Mutations in a nanobody designed against a YciI family protein

The target was a YciI family protein from Pseudonocardia: MEFVLTIVGDDDAYRALDEETGKEMYAGHIAFMDEAKAAGVAIPYSAELAPPSTARTLGADGTVTDGPFAETKEQLGGFYVLEVGTIDEAVEWARKIPLLPSDRIEVRPAK

The starting binder was a nanobody (VHH), numbered sequentially along its chain: QVQLVESGGGLVRPGGSLRLSCAASGSISSFFGVGWYRQAPGKQRELVARILPSGYTRYADSVKGRFTISRDNAKNAVYLQMNSLKPEDTAVYYCNALLVTSRQIHYWGQGTQVTVSS

Co-folded model of the target and the binder:
Amino acid sequence: MEFVLTIVGDDDAYRALDEETGKEMYAGHIAFMDEAKAAGVAIPYSAELAPPSTARTLGADGTVTDGPFAETKEQLGGFYVLEVGTIDEAVEWARKIPLLPSDRIEVRPAK
Amino acid sequence: QVQLVESGGGLVRPGGSLRLSCAASGSISSFFGVGWYRQAPGKQRELVARILPSGYTRYADSVKGRFTISRDNAKNAVYLQMNSLKPEDTAVYYCNALLVTSRQIHYWGQGTQVTVSS
Repeated sequence: MEFVLTIVGDDDAYRALDEETGKEMYAGHIAFMDEAKAAGVAIPYSAELAPPSTARTLGADGTVTDGPFAETKEQLGGFYVLEVGTIDEAVEWARKIPLLPSDRIEVRPAK
Repeated sequence: QVQLVESGGGLVRPGGSLRLSCAASGSISSFFGVGWYRQAPGKQRELVARILPSGYTRYADSVKGRFTISRDNAKNAVYLQMNSLKPEDTAVYYCNALLVTSRQIHYWGQGTQVTVSS
């Protein structure tokens, strides 16, 4: 069963990262993916997104505006698709993802 | 505001072991990471080990395979198990917590002395 792990965080906090802390964050994500592979847990897709300022939003009327749809501090930063048996298993795997204090991970089953 | 208090330092012979403990006054899960730095006389403070809430750990090359960092969230505690100690490990060891908000902020303990000597 596939679960989407959506990482939502504060853009200001991400912009505050120095190079060394950013590398440590990245290394933690790599370690998570390596651990999942070693346990036989598939990650069919994942992405780290570019900053929200690079987004464009298409409206229902066909209009395109610059920036993200949600005008909040908390923005989608990336996601993983995980193949596990239960939502509880997905949550336990989500605990292994490095987070900034302002980050949250929403775990939802895919259809 | 977070206070960090180290314990477990002391004098030990080369090849010996010590276990450092750090008690935090606030939740350690609120930080990007918690860990240990050390400073020998006349040298710059250097990262020894850090552990993230995810369980990811980072070690200085000079201690990898000999030191193990761990955490206990229920006790708000961070530990450093130091095995196969060498004279070069002699330093003041500082507990550290790194908070990332709109800026990076380090919180430090007062330090605990580790001396490895014959």

Nothing was measured in the laboratory; all structures and effects on binding were computed.

(1) Aspartate was put in place of the binder's Leu52, a CDR2 residue that grazed target Glu24 and Pro98. The variant came out far behind the starting design in the prediction. It had no reliable binding pose, possibly because a nonpolar side chain had been lost and a negative charge brought near the acidic Glu24. The starting sequence remained the working design.

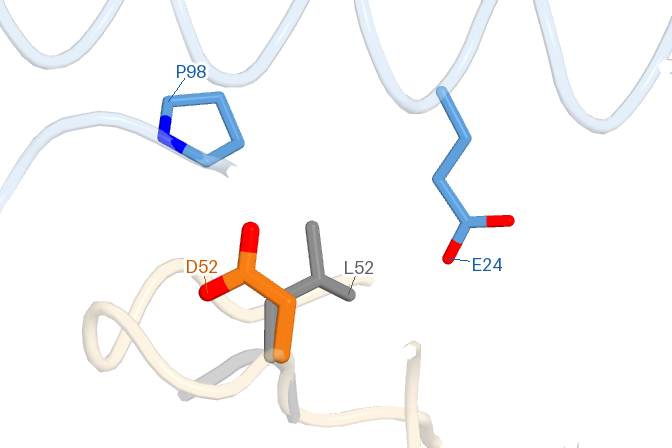
Aspartate in place of Leu52, overlaid on the earlier pose, with the old side chain gray, the new one orange and target Glu24 and Pro98 blue. The close-ups each come from a single predicted structure, whose polar contacts are dashed; a bond that most other predictions lack is treated as absent in the text.

(2) The binder received leucine in place of Phe31 in CDR1 and tryptophan in place of Tyr56 in CDR2. Phe31 had lightly touched target Pro101, while Tyr56 lay against Ala27, Gly28 and Ala31 of a target helix. The pair was expected to reduce affinity and was dropped. No dependable pose emerged. The small helix residues may offer a surface better matched to tyrosine than to the larger tryptophan, but either mutation could have been responsible.

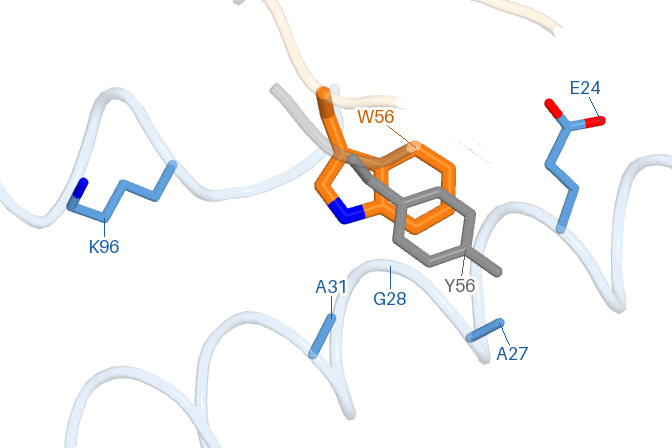
Tryptophan in place of Tyr56, with target Glu24, Ala27, Gly28, Ala31 and Lys96.

(3) This variant carried phenylalanine in place of Ser54 in CDR2 and valine in place of Gln104 in CDR3. The serine had rested against target Lys96, Ile97 and Pro98, and the glutamine had hydrogen-bonded to target Asp18 and Thr21. The modelled interaction got much weaker, and the binder's placement became uncertain. Crowding at position 54, lost contacts at 104, or both could account for this.

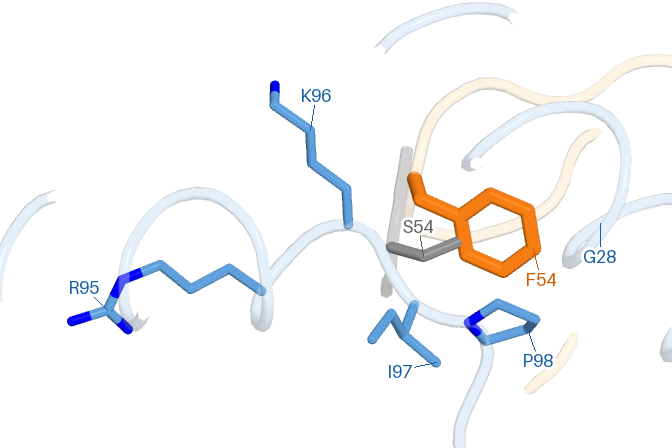
Phenylalanine in place of Ser54, with target Gly28, Arg95, Lys96, Ile97 and Pro98.

(4) Tyrosine was tried in place of the binder's Phe31, adding a hydroxyl to a ring that only brushed target Pro101. The variant was markedly inferior by the score and could not be positioned with confidence. The slight original contact did not explain so large an effect.

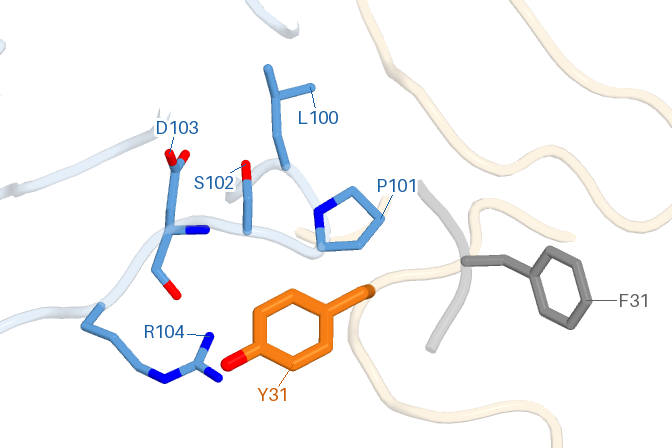
Tyrosine in place of Phe31, overlaid on the earlier pose, with the target stretch from Leu100 to Arg104.

(5) Glutamate was introduced in place of the binder's Leu52, at the fringe of target Glu24 and Pro98. This was expected to be a much weaker binder, and its pose was unresolved. The longer acid fared like aspartate, again suggesting that a charged group was a poor substitute for leucine's hydrocarbon.

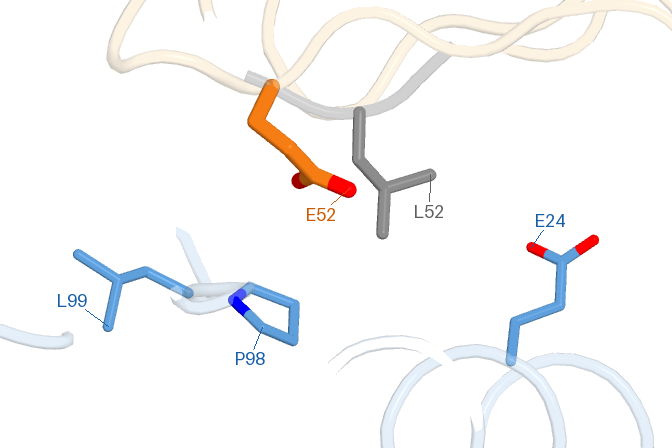
Glutamate in place of Leu52, with target Glu24, Pro98 and Leu99.

(6) Two CDR3 mutations were combined, glutamate in place of Arg103 and methionine in place of Gln104. The arginine had just reached target Ala16; the glutamine had hydrogen-bonded to target Thr21 and to both the backbone and side chain of Asp18. The variant came out ahead in the prediction and became the working design. Glu103 remained peripheral, whereas Met104 gave up the hydrogen bonds and lay across target Ala16, Leu17, Asp18 and Thr21. Broader packing by a flexible, nonpolar chain plausibly helped, although neither mutation was tested alone.

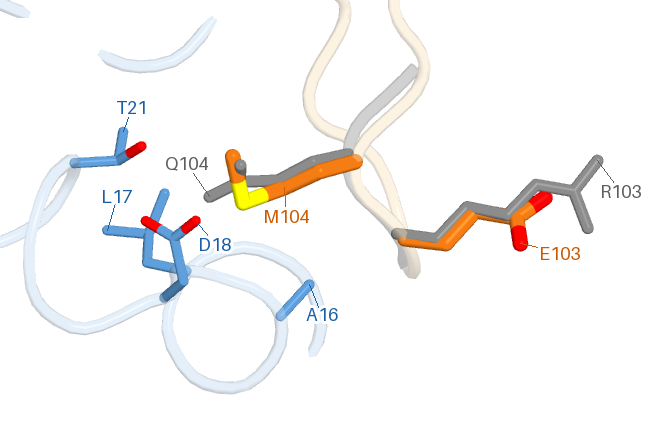
Methionine in place of Gln104 and glutamate in place of Arg103, with target Ala16, Leu17, Asp18 and Thr21.

(7) Valine in place of Phe32 in CDR1 was paired with glutamate in place of Val100 in CDR3. The ring had sat among target Thr21, Glu24, Met25 and Leu100, and the original valine against target Ala13, Leu17 and Leu100. Together the mutations were expected to reduce affinity sharply, and no credible pose was found. Shrinking one side chain and charging the other probably disrupted packing on a largely hydrophobic patch, in unknown proportions.

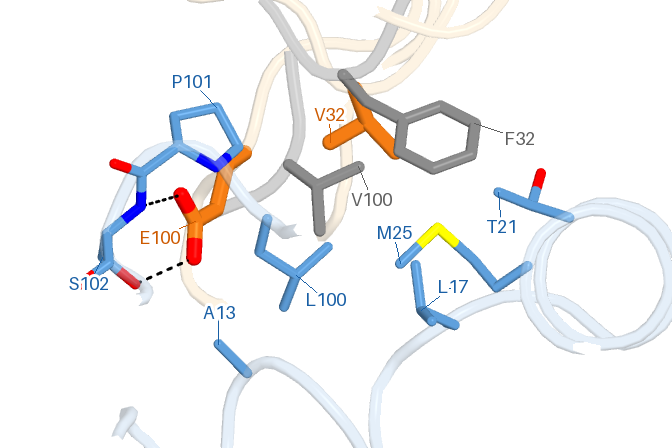
Glutamate in place of Val100 and valine in place of Phe32, with target Ala13, Leu17, Thr21, Met25 and Leu100.

(8) Asparagine alone was put in place of the binder's Phe32, the ring contacting target Thr21, Glu24, Met25 and Leu100. The variant fell far behind the working design in the prediction and lacked a well-defined pose. A small polar amide presumably could not cover the methionine and leucine as an aromatic ring had.

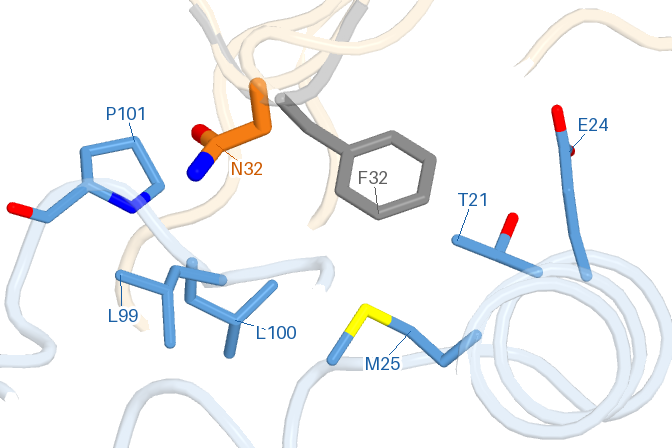
Asparagine in place of Phe32, overlaid on the earlier pose, with target Thr21, Glu24, Met25 and Leu100.

(9) Methionine was introduced in place of Arg50, a CDR2 residue that formed a salt bridge with target Glu24. The modelled interaction became far weaker, with no trustworthy arrangement of the two proteins. Methionine is long but uncharged, so loss of the salt bridge was a likely cause.

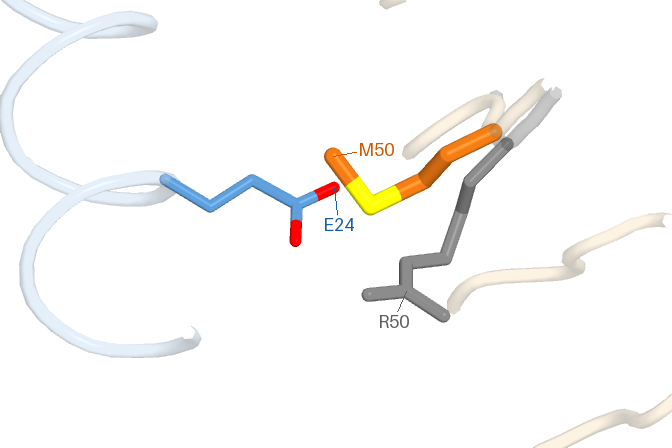
Methionine in place of Arg50, overlaid on the earlier pose, with target Glu24.

(10) Lysine was tried in place of the binder's Arg50, the salt-bridge partner of target Glu24. By the score the variant was greatly inferior, and its pose was uncertain. Positive charge alone therefore seemed insufficient. Arginine reaches farther, and its flat guanidinium group can donate paired hydrogen bonds to a carboxylate, which may have mattered here.

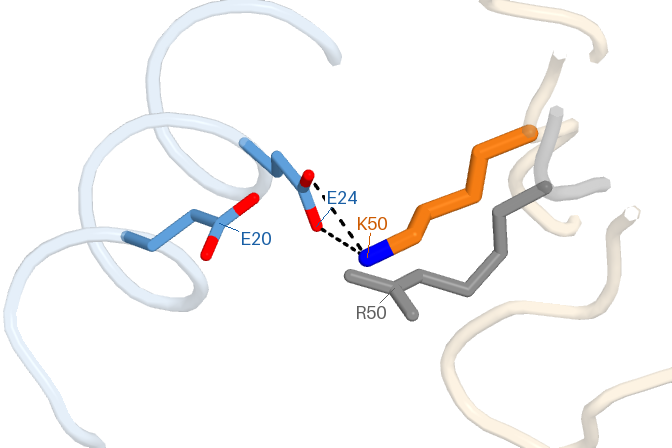
Lysine in place of Arg50, with target Glu20 and Glu24.

(11) In CDR1, aspartate was put in place of Ser30, which had only marginal contact with target Pro101. The variant came out about level in the prediction and was not carried forward. Asp30 made the same glancing contact, suggesting a position exposed enough to accept a charge without gaining from it.

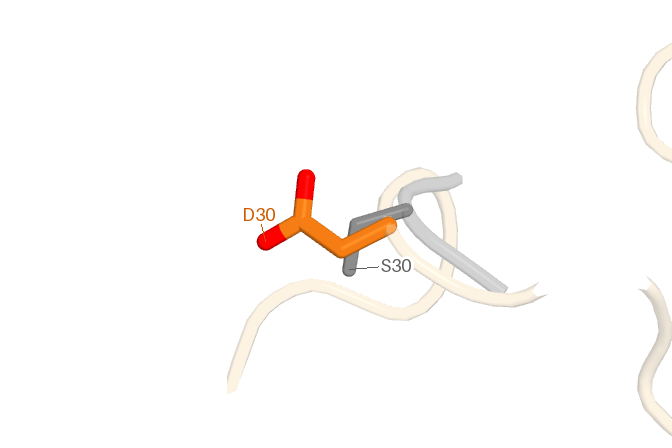
Aspartate in place of Ser30, with no target residue near enough to be drawn.

(12) The binder received tyrosine in place of Phe32, whose ring lay against target Thr21, Glu24, Met25 and Leu100. The mutation was expected to enhance affinity greatly and was taken into the working design. Tyr32 kept those contacts and added a hydrogen bond to target Glu24, and the binder's Arg50 now packed against that glutamate as well as pairing with its charge. The gain probably came from a hydroxyl that engaged Glu24 while the ring went on covering the nonpolar surface.

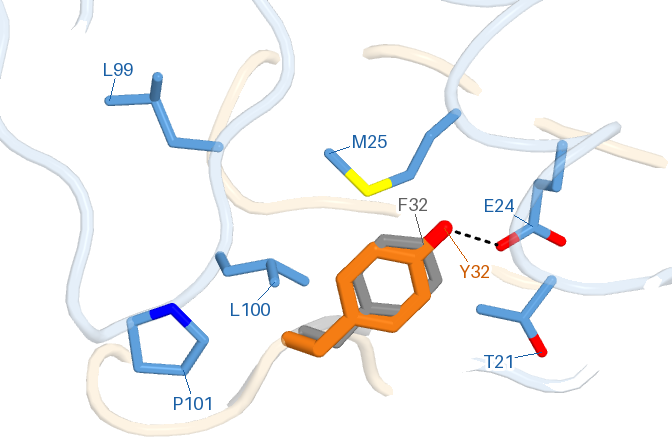
Tyrosine in place of Phe32, with target Thr21, Glu24, Met25 and Leu100.

(13) This variant had tyrosine in place of Phe31 and methionine in place of Tyr32, both in CDR1. Phe31 had skimmed target Pro101, and Tyr32 had supplied ring packing and the hydrogen bond to target Glu24. It was expected to be a far weaker binder than the working design, and no reliable pose was obtained. Methionine offers neither ring nor hydroxyl, but Tyr31 had been unfavorable alone in variant 4, so the loss could not be assigned to position 32.

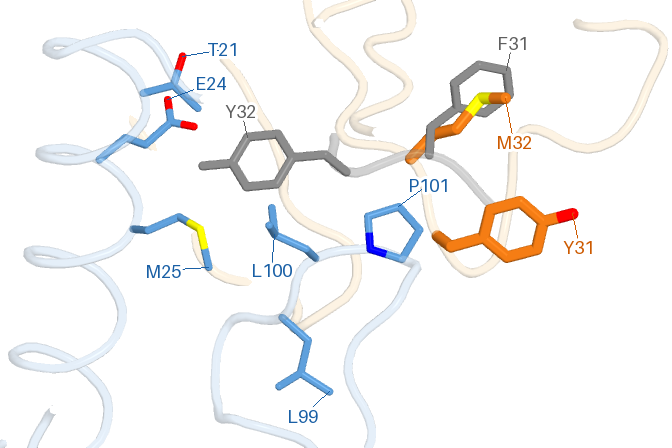
Methionine in place of Tyr32 and tyrosine in place of Phe31, overlaid on the earlier pose, with target Thr21, Glu24, Met25, Leu100 and Pro101.

(14) Glycine in place of the binder's Arg50 was combined with leucine in place of its Glu103. The arginine had packed and paired with target Glu24, while Glu103 scarcely met target Ala16. The prediction put this variant far behind and left its placement unresolved. Given variants 9 and 10, removing the arginine was probably sufficient; the leucine's effect remained unknown.

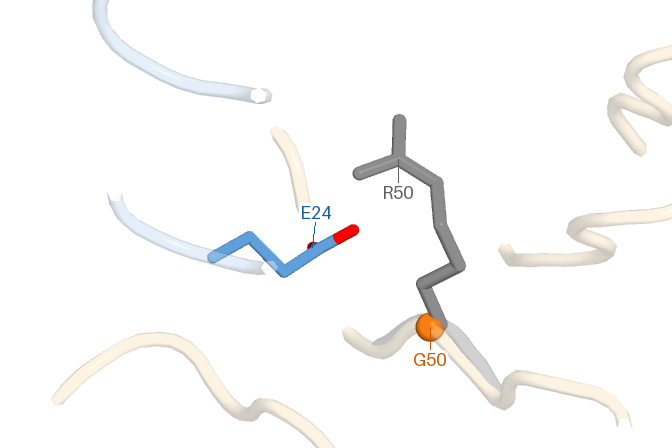
Glycine in place of Arg50, overlaid on the earlier pose, with target Glu24.

(15) Isoleucine was put in place of both Thr101 and Ser102 in CDR3. Each had lightly touched target Asp12 and Ala16, and the threonine also Ala13. The modelled interaction weakened severely, with no dependable pose. Those faint contacts offered little explanation, though adjacent bulky, branched side chains might have altered the loop's shape.

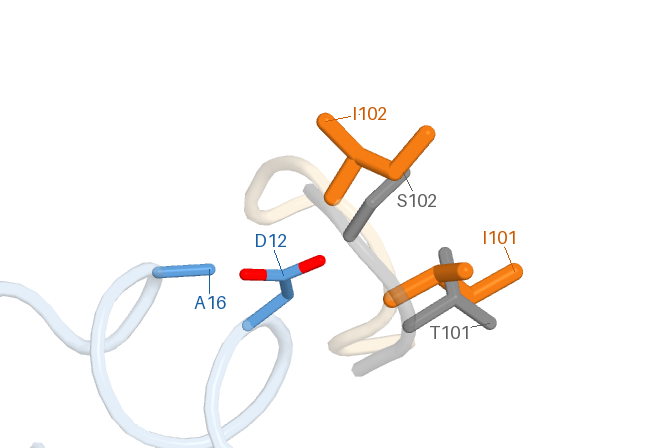
Isoleucine in place of both Thr101 and Ser102, with target Asp12 and Ala16.

(16) The binder was given alanine in place of Thr57, which had no persistent target contact, and glutamate in place of Met104, which had covered target Ala16, Leu17, Asp18 and Thr21. The variant was inferior by the score. Glu104 hydrogen-bonded to target Thr21 and the Asp18 backbone, but its charge sat near the Asp18 carboxylate. Packing against target Ala16, Leu17 and Thr21 disappeared, as did that between binder Val100 and target Ala13. Repulsion and lost packing seemingly outweighed the hydrogen bonds, although Ala57 may have contributed.

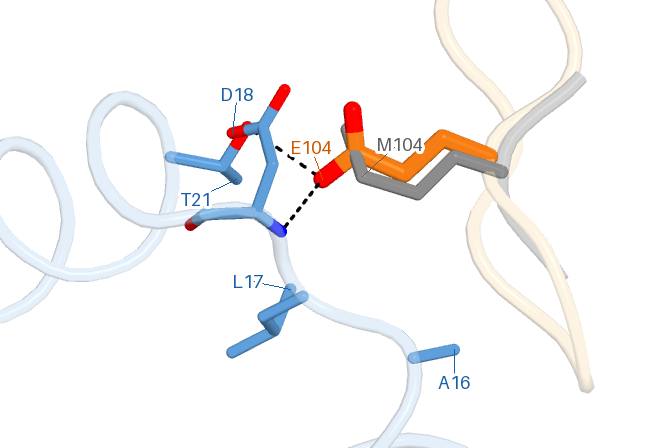
Glutamate in place of Met104, with target Ala16, Leu17, Asp18 and Thr21.

(17) Arginine was introduced in place of the binder's Ser54, which in the working design rested on target Lys96. The mutation was expected to reduce affinity greatly, and the complex could not be modelled with confidence. Limited room would fit both this result and variant 3, and repulsion from target Arg95 and Lys96 may have added to the cost.

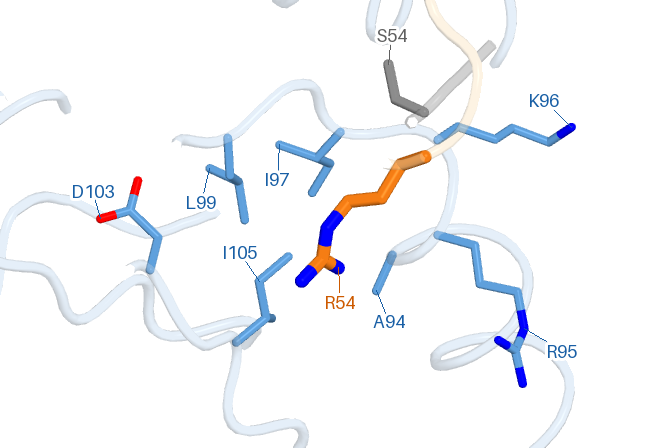
Arginine in place of Ser54, with target Ala94, Arg95, Lys96 and Ile97.

(18) Tyrosine in place of the binder's Ser54 accompanied leucine in place of its Met104. The serine had contacted target Lys96, and the methionine target Ala16, Leu17, Asp18 and Thr21. This combination came out far behind in the prediction, without a settled pose. Another large residue at position 54 again suggested crowding, but the leucine's share could not be separated.

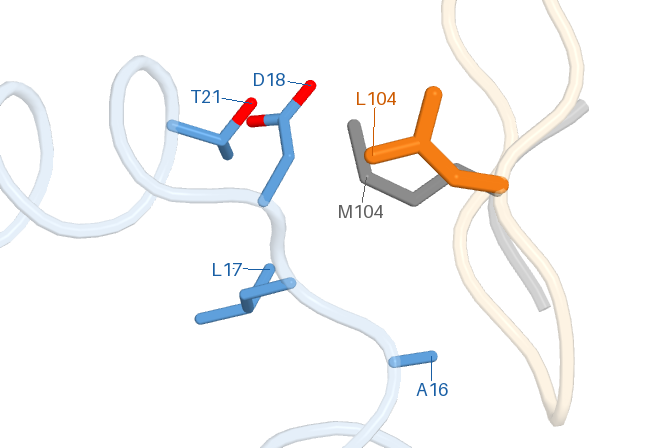
Leucine in place of Met104, with target Ala16, Leu17, Asp18 and Thr21.

(19) Serine was tried in place of the binder's Leu52, which made only slight contact with target Glu24 and Pro98. The modelled interaction got much weaker and the pose became unreliable. Because serine is neutral, charge repulsion could not explain all the results at this position. Loss of leucine's nonpolar bulk was the common feature; perhaps it supported neighboring binder residues, a role its target contacts would not reveal.

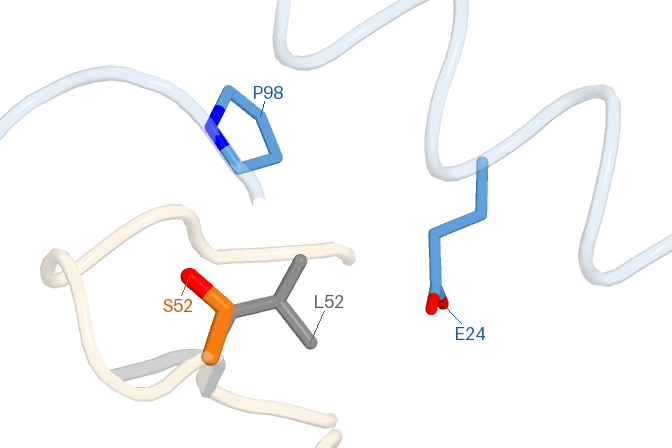
Serine in place of Leu52, overlaid on the earlier pose, with target Glu24 and Pro98.

The best design overall was variant 12, with tyrosine in place of Phe32, glutamate in place of Arg103 and methionine in place of Gln104. It was expected to be a much stronger binder than the starting design, and its interface was predicted with confidence.

Its sequence was: QVQLVESGGGLVRPGGSLRLSCAASGSISSFYGVGWYRQAPGKQRELVARILPSGYTRYADSVKGRFTISRDNAKNAVYLQMNSLKPEDTAVYYCNALLVTSEMIHYWGQGTQVTVSS

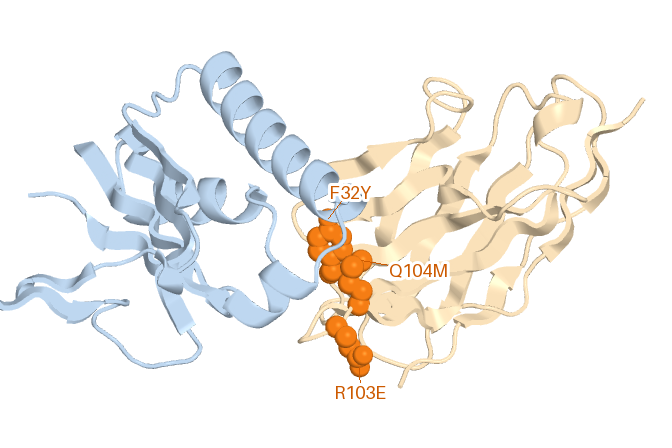
The final complex, with the target pale blue, the binder pale orange and the side chains that differ from the start as orange spheres.

The predictions favored a binder organized around the target helix bearing Glu20 and Glu24. On the binder, this meant arginine at position 50 to pair with Glu24, and tyrosine at 32 to hydrogen-bond to the same glutamate while covering target Thr21, Met25 and Leu100. Binder Arg58, never varied, formed salt bridges with both glutamates. Packing completed the interface, with aromatic Tyr56 on target Ala27, Gly28 and Ala31, nonpolar Val100 on target Ala13, Leu17 and Leu100, and flexible Met104 on target Ala16 to Asp18 and Thr21. These three binder positions were changed only alongside others, so their preferences were less certain.

The predictions also favored keeping the binder's small Ser54 beside target Lys96, and keeping its Leu52 and Phe31 despite their slight contacts. They disfavored replacing Arg50, even with lysine, and removing the ring at 32. Polar or acidic residues at 52, large ones at 54, tyrosine at 31, paired isoleucines at 101 and 102 and, more tentatively, a negative charge at 100 or 104 were likewise predicted to weaken binding.